Mutations in a minibinder for a putative thioesterase

The target is a putative thioesterase from Gynuella sunshinyii.

Target sequence: MTDIQQQAAWTVRIPFHDVDMHGHVHNSVYFPYCETAITEYLRQQGLSEVFSPTAHDYAYHVHKVEFTFHRPSFFEQQLYFHVQPAKLSRTTIEFRVSVYATEEPTPRVQARIVWVCVQNRQIRVQAIAPAVREALIPLLES

Starting binder sequence: MSEEEFEEKKEFIKEFQTPNLNLELYPDDDELVLVIEYTSDDGFSVEFLFIYAKESLSISVESLKQEVLLALDYIYRKYIRIYIQ

Backbone model:
Amino acid sequence: MTDIQQQAAWTVRIPFHDVDMHGHVHNSVYFPYCETAITEYLRQQGLSEVFSPTAHDYAYHVHKVEFTFHRPSFFEQQLYFHVQPAKLSRTTIEFRVSVYATEEPTPRVQARIVWVCVQNRQIRVQAIAPAVREALIPLLES
Amino acid sequence: MSEEEFEEKKEFIKEFQTPNLNLELYPDDDELVLVIEYTSDDGFSVEFLFIYAKESLSISVESLKQEVLLALDYIYRKYIRIYIQ
């Protein structure tokens, strides 16, 4: 098992419904895939409750998403999603997600996904909870 | 991609422009960049940048249409779900 396979937060084998008639993955599916990978990463870090949208008077909205598509993926390919919290501001969290196929040294897709903390059910930006900040700082990319 | 193919793609995305939804398509060196920006009436915004590297520049107009429609559908589902409550 390679380091890429051991370090992935989430993996998926590309299903039939996520590809076009030629077997190519629709690029738009990487968005829900990355959201799943980030959620799974946070679960693995013991942070599911801290980020639960129903457990607090605050929640996280997606504020910015950037995808860079290097190479296409295909039906039945196994993809490995590496998640890295990369940056914290007072109100935002940036995650970087890199997507690899089996045994490939370079990613097929790279994503930057920025969450902003808002008061639950309202559009009012607020600071990241201190417990979230304390949990994420040691996980940031060095 | 030829200038004719690029102009077809630009004409396609014009159909989605609204006061709340801005789409732009432009070349940047060896890459193609699609920007989709949604701004709510309250001023909250979400921005999507799709960067197609050189190896991916074979995207047809039909494939781009599918990507844009799927991305827009996902944006509205995610954004509306958060604000419906």

Every structure and effect reported here was computed with a predictive model, not measured.

The first design put isoleucine in place of the binder's Leu49, a strand residue that formed backbone hydrogen bonds with target Val65 and Phe67 and rested against target Glu66. It was a better predicted binder and became the parent sequence. Ile49 kept those contacts, and binder Tyr74 newly reached target Val62. Isoleucine branches at its beta carbon, which favors an extended backbone, so it may have steadied the pairing of the two strands.

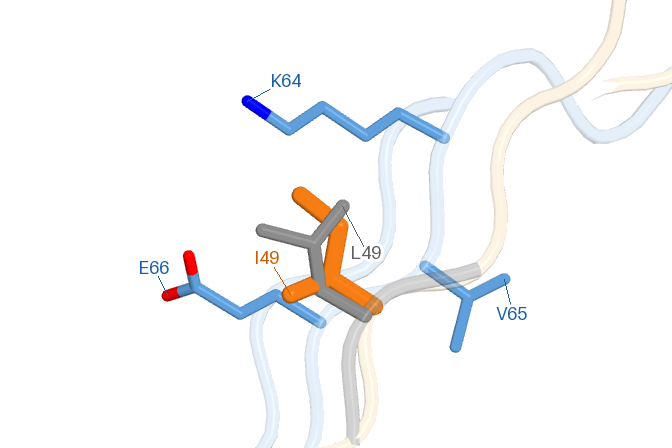
Isoleucine in place of binder Leu49 near target Lys64, Val65 and Glu66, with the old side chain gray, the new one orange and target residues blue. Throughout, dashed lines are the polar contacts of just the one model drawn; a bond that most other predictions lack is treated as absent in the text.

Threonine was then tried in place of binder Glu67, a helix residue that lay against target Asn27 and Ser28 and hydrogen-bonded to the Ser28 backbone. The mutation was predicted to be harmless but no improvement, and was not kept. The shorter threonine only grazed these residues, suggesting that the glutamate's contacts contributed little.

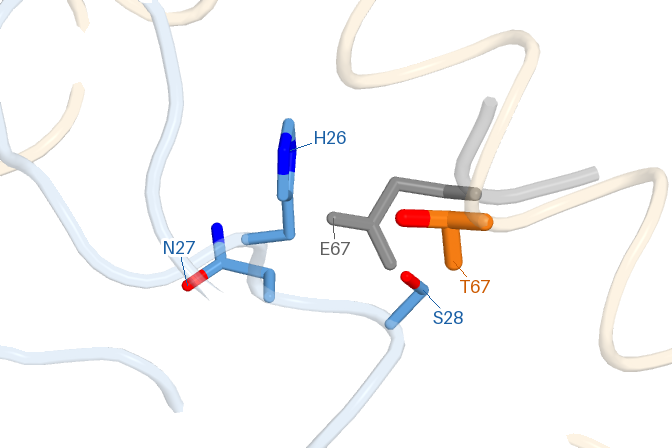
Threonine in place of binder Glu67, with target His26, Asn27 and Ser28.

Another design had tyrosine in place of binder Ile51, which sat against target Glu66 and Thr68 and paired its backbone with target Phe67 and Phe69. It scored below the parent sequence. Tyr51 retained these contacts and also touched Phe67, while binder Glu67 lost its hydrogen bond to target Ser28. A compact, beta-branched residue may suit this strand position better than a large ring.

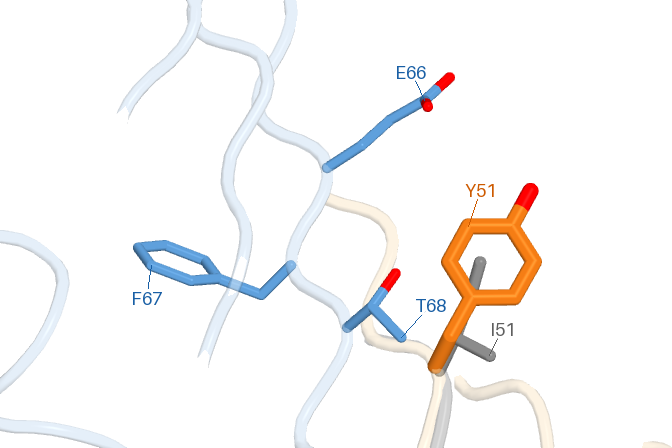
Tyrosine in place of binder Ile51, with target Glu66, Phe67 and Thr68.

Tyrosine was also tried in place of binder Glu67, the neighbor of target Asn27 and Ser28. The result was a poorer predicted binder. The tyrosine touched both residues and hydrogen-bonded to Asn27, but the bond to Ser28 disappeared, as did one from binder Ser56 to the target Phe69 backbone. Since threonine had been tolerated, added bulk was a likelier cause than loss of the glutamate.

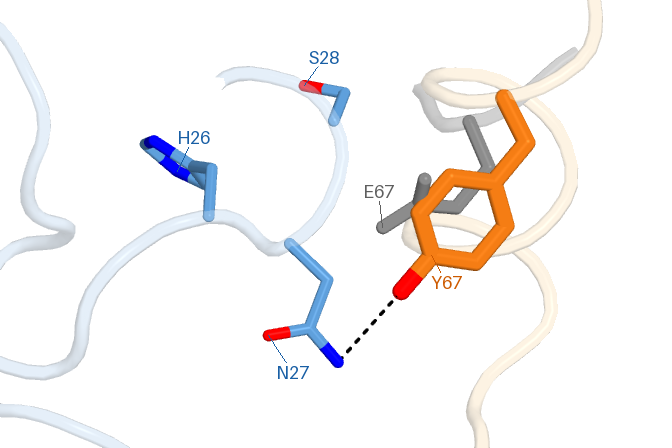
Tyrosine in place of binder Glu67, with target His26, Asn27 and Ser28.

Next came arginine in place of binder Phe48, whose ring projected from the strand onto target Val65. This was predicted to be very harmful. The model could not place the binder reliably, so no new contacts could be assigned. Burying a charge against a nonpolar surface would plausibly be costly.

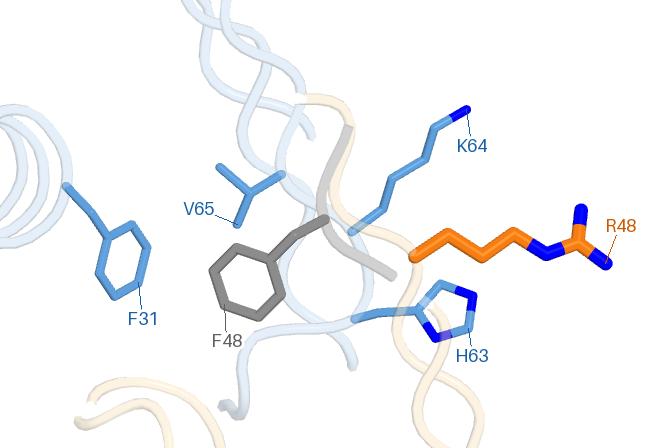
Arginine in place of binder Phe48, laid onto the parent's pose, with target Phe31, His63, Lys64 and Val65.

Farther along the strand, serine was introduced in place of binder Tyr52, which leaned on target Phe69. The design scored below the parent sequence. Ser52 made only faint contact with target Asn27 and Phe69. Binder Glu67 gained interactions with target His26 and Ser28, but binder Ile51 and Tyr74 lost touch with target Thr68 and Val62, respectively. Serine was probably too small to cover Phe69.

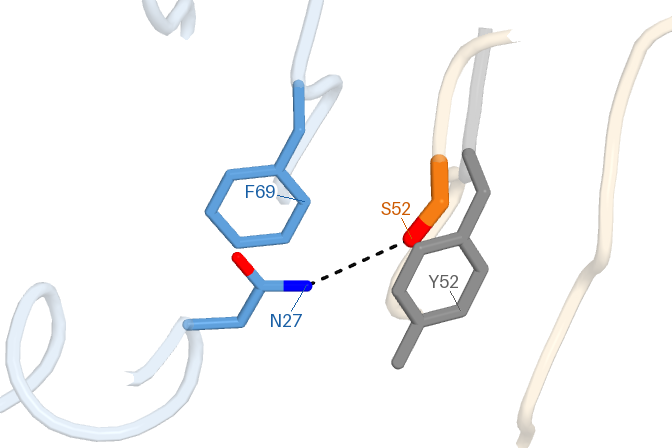
Serine in place of binder Tyr52, with target Asn27 and Phe69.

Lysine in place of the same Tyr52 offered target Phe69 a long, flexible side chain instead of a ring. This mutation was predicted to be harmful. Lys52 hardly met Phe69, and despite new contacts from binder Glu67, the same Ile51 and Tyr74 contacts vanished, along with binder Ser45's hydrogen bond to target His63. Together, the two replacements suggested that Phe69 needed a broad aromatic partner.

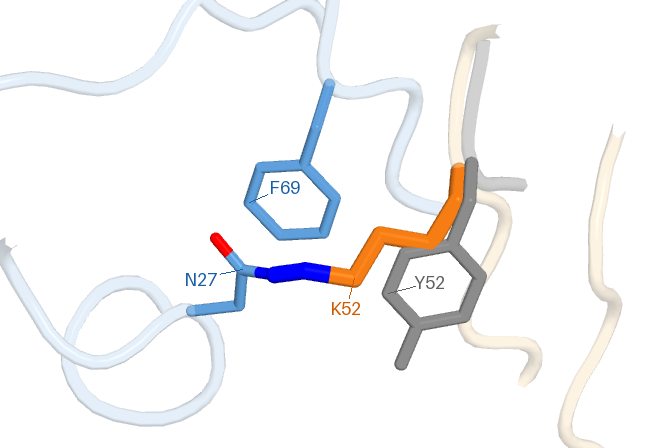
Lysine in place of binder Tyr52, with target Asn27 and Phe69.

In the binder's second helix, leucine was put in place of Tyr79, which touched target His61 and hydrogen-bonded to the backbone of target Val62. The design scored level with the parent sequence and was set aside. Leu79 still reached His61, although the hydrogen bond was gone and binder Tyr74 no longer met Val62. Nonpolar contact appeared sufficient at position 79.

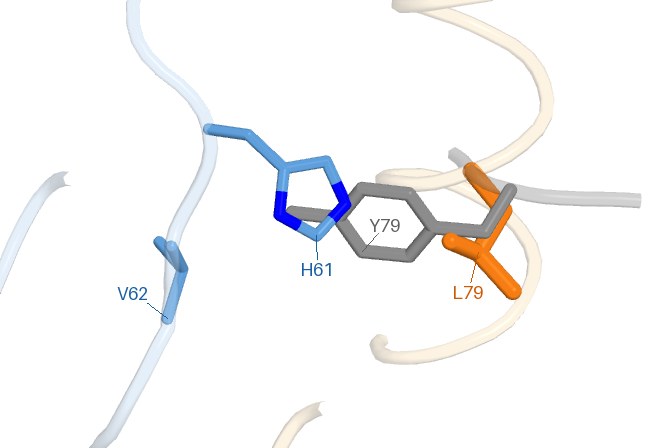
Leucine in place of binder Tyr79, with target His61 and Val62.

The same helix then received arginine in place of Gln66, which hydrogen-bonded to target His26. This design scored above the parent sequence and replaced it, carrying both Ile49 and Arg66 forward. The arginine kept a hydrogen bond to His26, lay against that residue and also bonded to target Ser28. Its longer reach and multiple hydrogen-bond donors probably let it bridge this polar patch.

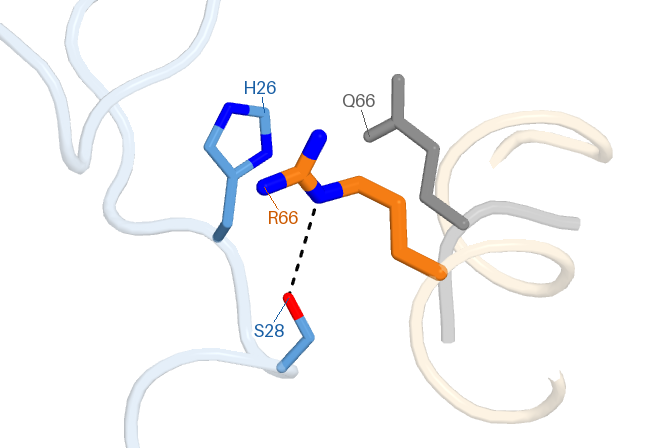
Arginine in place of binder Gln66, with target His26 and Ser28.

Leucine was tried in place of binder Ala53, a loop residue just past the strand that bonded backbone to backbone with target Phe69. It produced a much poorer predicted binder, with no dependable model of the complex. The larger side chain may have crowded the end of the strand pairing, although no contacts were available to confirm this.

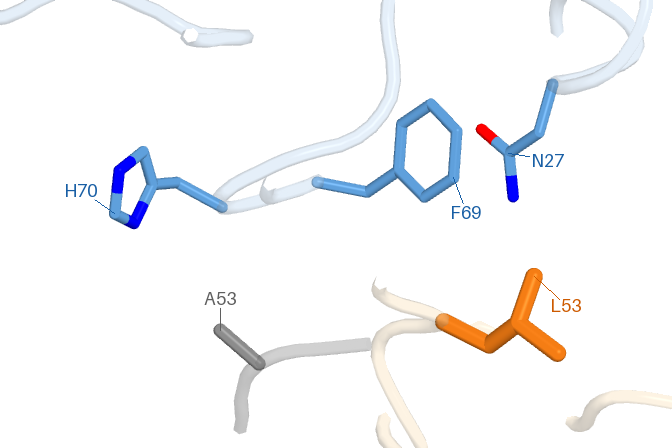
Leucine in place of binder Ala53, laid onto the parent's pose, with target Asn27, Phe69 and His70.

Another design carried glutamate in place of binder Ser63, a helix residue with no consistent target contact. The mutation was predicted to be harmful. It brought a negative charge close to target Asp20, making repulsion a likely cause. Binder Val46 gained contact with target His63, but binder Glu55, Leu70 and Tyr74 lost interactions with target Arg71, Phe31 and Val62, respectively.

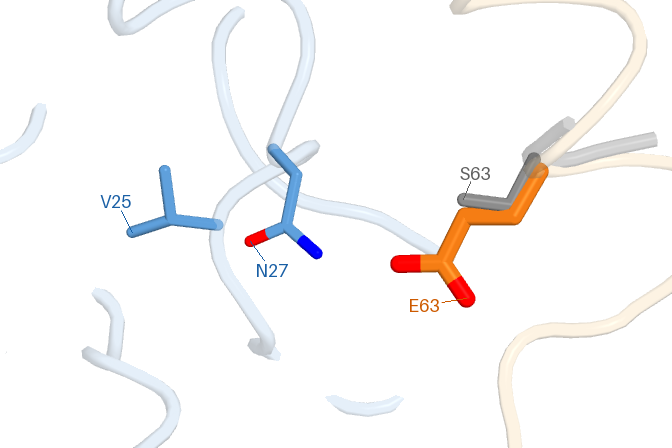
Glutamate in place of binder Ser63, with target Val25 and Asn27.

Glutamine was then placed in the helix instead of binder Tyr74, which nestled against target Phe31 and Val62 and hydrogen-bonded to the Val62 backbone. The design scored far below the parent sequence. Gln74 touched target Phe31 and Pro32 but missed Val62, and the binder shifted. Although binder Ala53 gained target His70, binder Phe44, Glu55 and Ser56 each lost contact at the edges of the interface. The tyrosine had probably anchored the helix through its ring and hydroxyl.

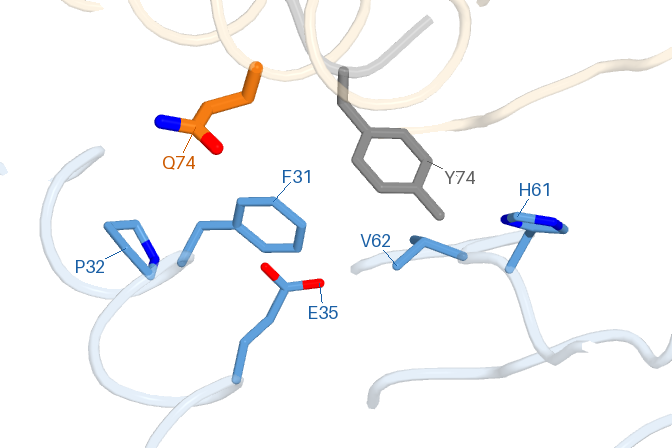
Glutamine in place of binder Tyr74, with target Phe31, Pro32, Glu35, His61 and Val62.

Back on the strand, glutamine was tried in place of binder Glu47, which made backbone hydrogen bonds to target His63 and Val65. Predicted binding was essentially unchanged, so the parent sequence stayed. Gln47 made the same bonds, consistent with a position that worked through its backbone and did not need a charge.

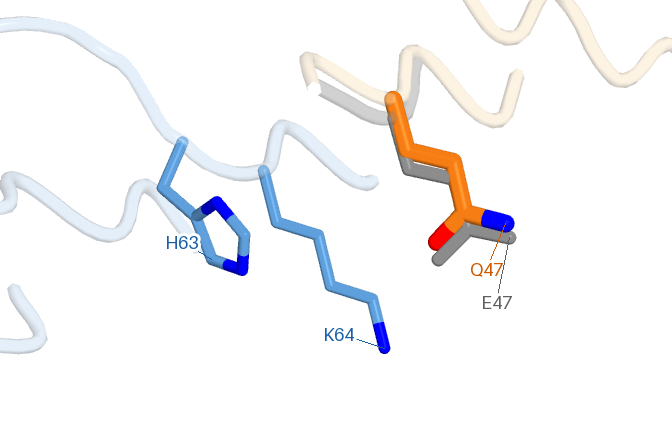
Glutamine in place of binder Glu47, with target His63 and Lys64.

Lysine in place of binder Phe50 altered a strand residue that rested on target Phe67 and Phe69. This design was a far poorer predicted binder. Lys50 still reached both rings, but binder Glu55, Ser56 and Arg66 lost interactions with target Arg71, Phe69 and His26, respectively. A thin, charged side chain was probably a poor substitute within this aromatic cluster, even though it touched the same partners.

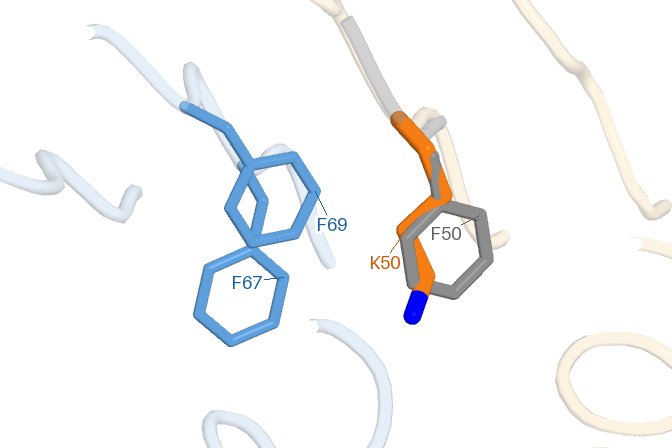
Lysine in place of binder Phe50, with target Phe67 and Phe69.

Leucine was then restored in place of binder Ile49, which paired with the backbone of target Val65 and Phe67 and touched Glu66. With Arg66 now present in the binder, the reversal was predicted to be very harmful. Local contacts were unchanged, but binder Phe44, Glu55 and Ser56 lost their side-on contacts with target Val125, Arg71 and Phe69, respectively. This again pointed to strand shape, although the contacts did not explain the size of the effect.

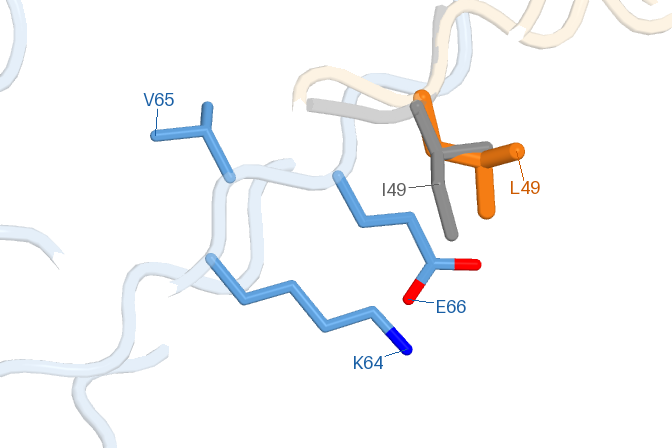
Leucine in place of binder Ile49, with target Lys64, Val65 and Glu66.

Valine in place of Ile49 put a smaller side chain against target Glu66 at the same point in the strand pairing. It scored on a par with the parent sequence, which retained isoleucine. Val49 preserved the contacts, and binder Glu47 added a salt bridge to target Lys64 with no evident net benefit. Valine shares isoleucine's beta branch and leucine lacks it, so branching fitted all the results at this position better than size did.

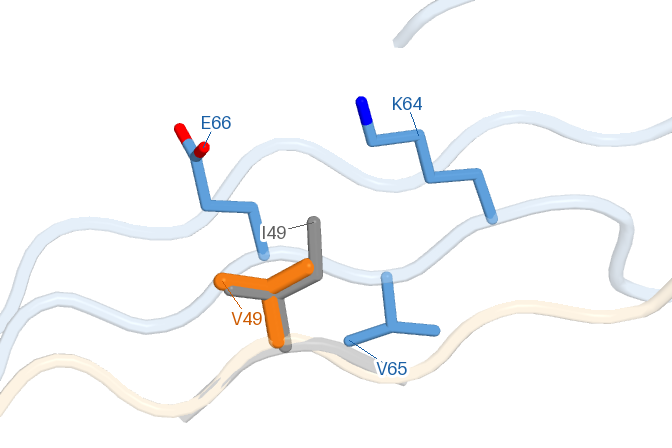
Valine in place of binder Ile49, with target Lys64, Val65 and Glu66.

Aspartate was tried in place of binder Tyr74, the residue spanning target Phe31 and Val62. A much poorer predicted binder resulted. Asp74 only brushed target Ser28, Phe31 and Pro32. Binder Phe44 left target Val116 and Val125 for His61, and binder Glu55 lost target Arg71, while binder Glu67 and Lys78 picked up target Asn27 and Phe31, respectively. Like glutamine, aspartate apparently could not fill the space occupied by the ring.

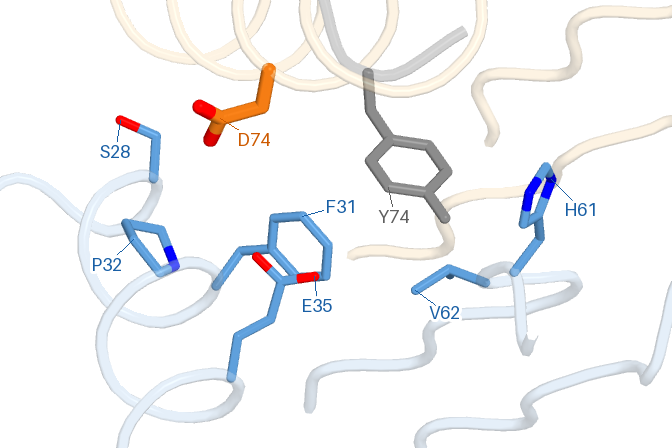
Aspartate in place of binder Tyr74, with target Ser28, Phe31, Pro32, Glu35, His61 and Val62.

The best design overall had isoleucine in place of Leu49 and arginine in place of Gln66. It was a far better predicted binder than the starting sequence, and its interface was modelled with confidence.

Final binder sequence: MSEEEFEEKKEFIKEFQTPNLNLELYPDDDELVLVIEYTSDDGFSVEFIFIYAKESLSISVESLKREVLLALDYIYRKYIRIYIQ

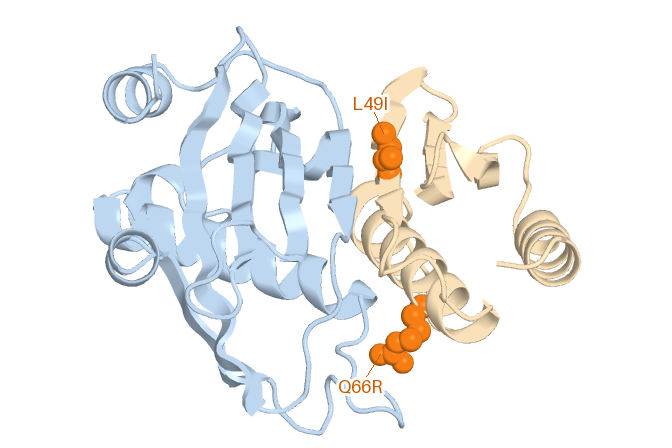
The final complex, with the target pale blue, the binder pale orange and the side chains that differ from the start shown as orange spheres.

For this target, the predictions favor a binder strand that pairs with the backbone from target His63 to Phe69. Along it, they favor beta-branched residues beside target Glu66 and Thr68: isoleucine or valine at binder position 49 and isoleucine at 51. Aromatic residues are preferred at binder positions 48, 50 and 52, facing target Phe31, Val65, Phe67 and Phe69, with a small residue at 53. Binder Phe44 covers target Val116, Ile123 and Val125, although it was never varied.

On the adjoining binder helix, the predictions favor tyrosine at 74 to span target Phe31 and Val62, and arginine at 66 to reach target His26 and Ser28. Binder positions 47, 67 and 79 appear more forgiving, accepting glutamine, threonine and leucine, respectively. The changes to avoid for predicted binding are polar or charged replacements for the aromatics at 48, 50, 52 and 74, leucine at 49, added bulk at 51, 53 or 67, and a negative charge at 63, near target Asp20.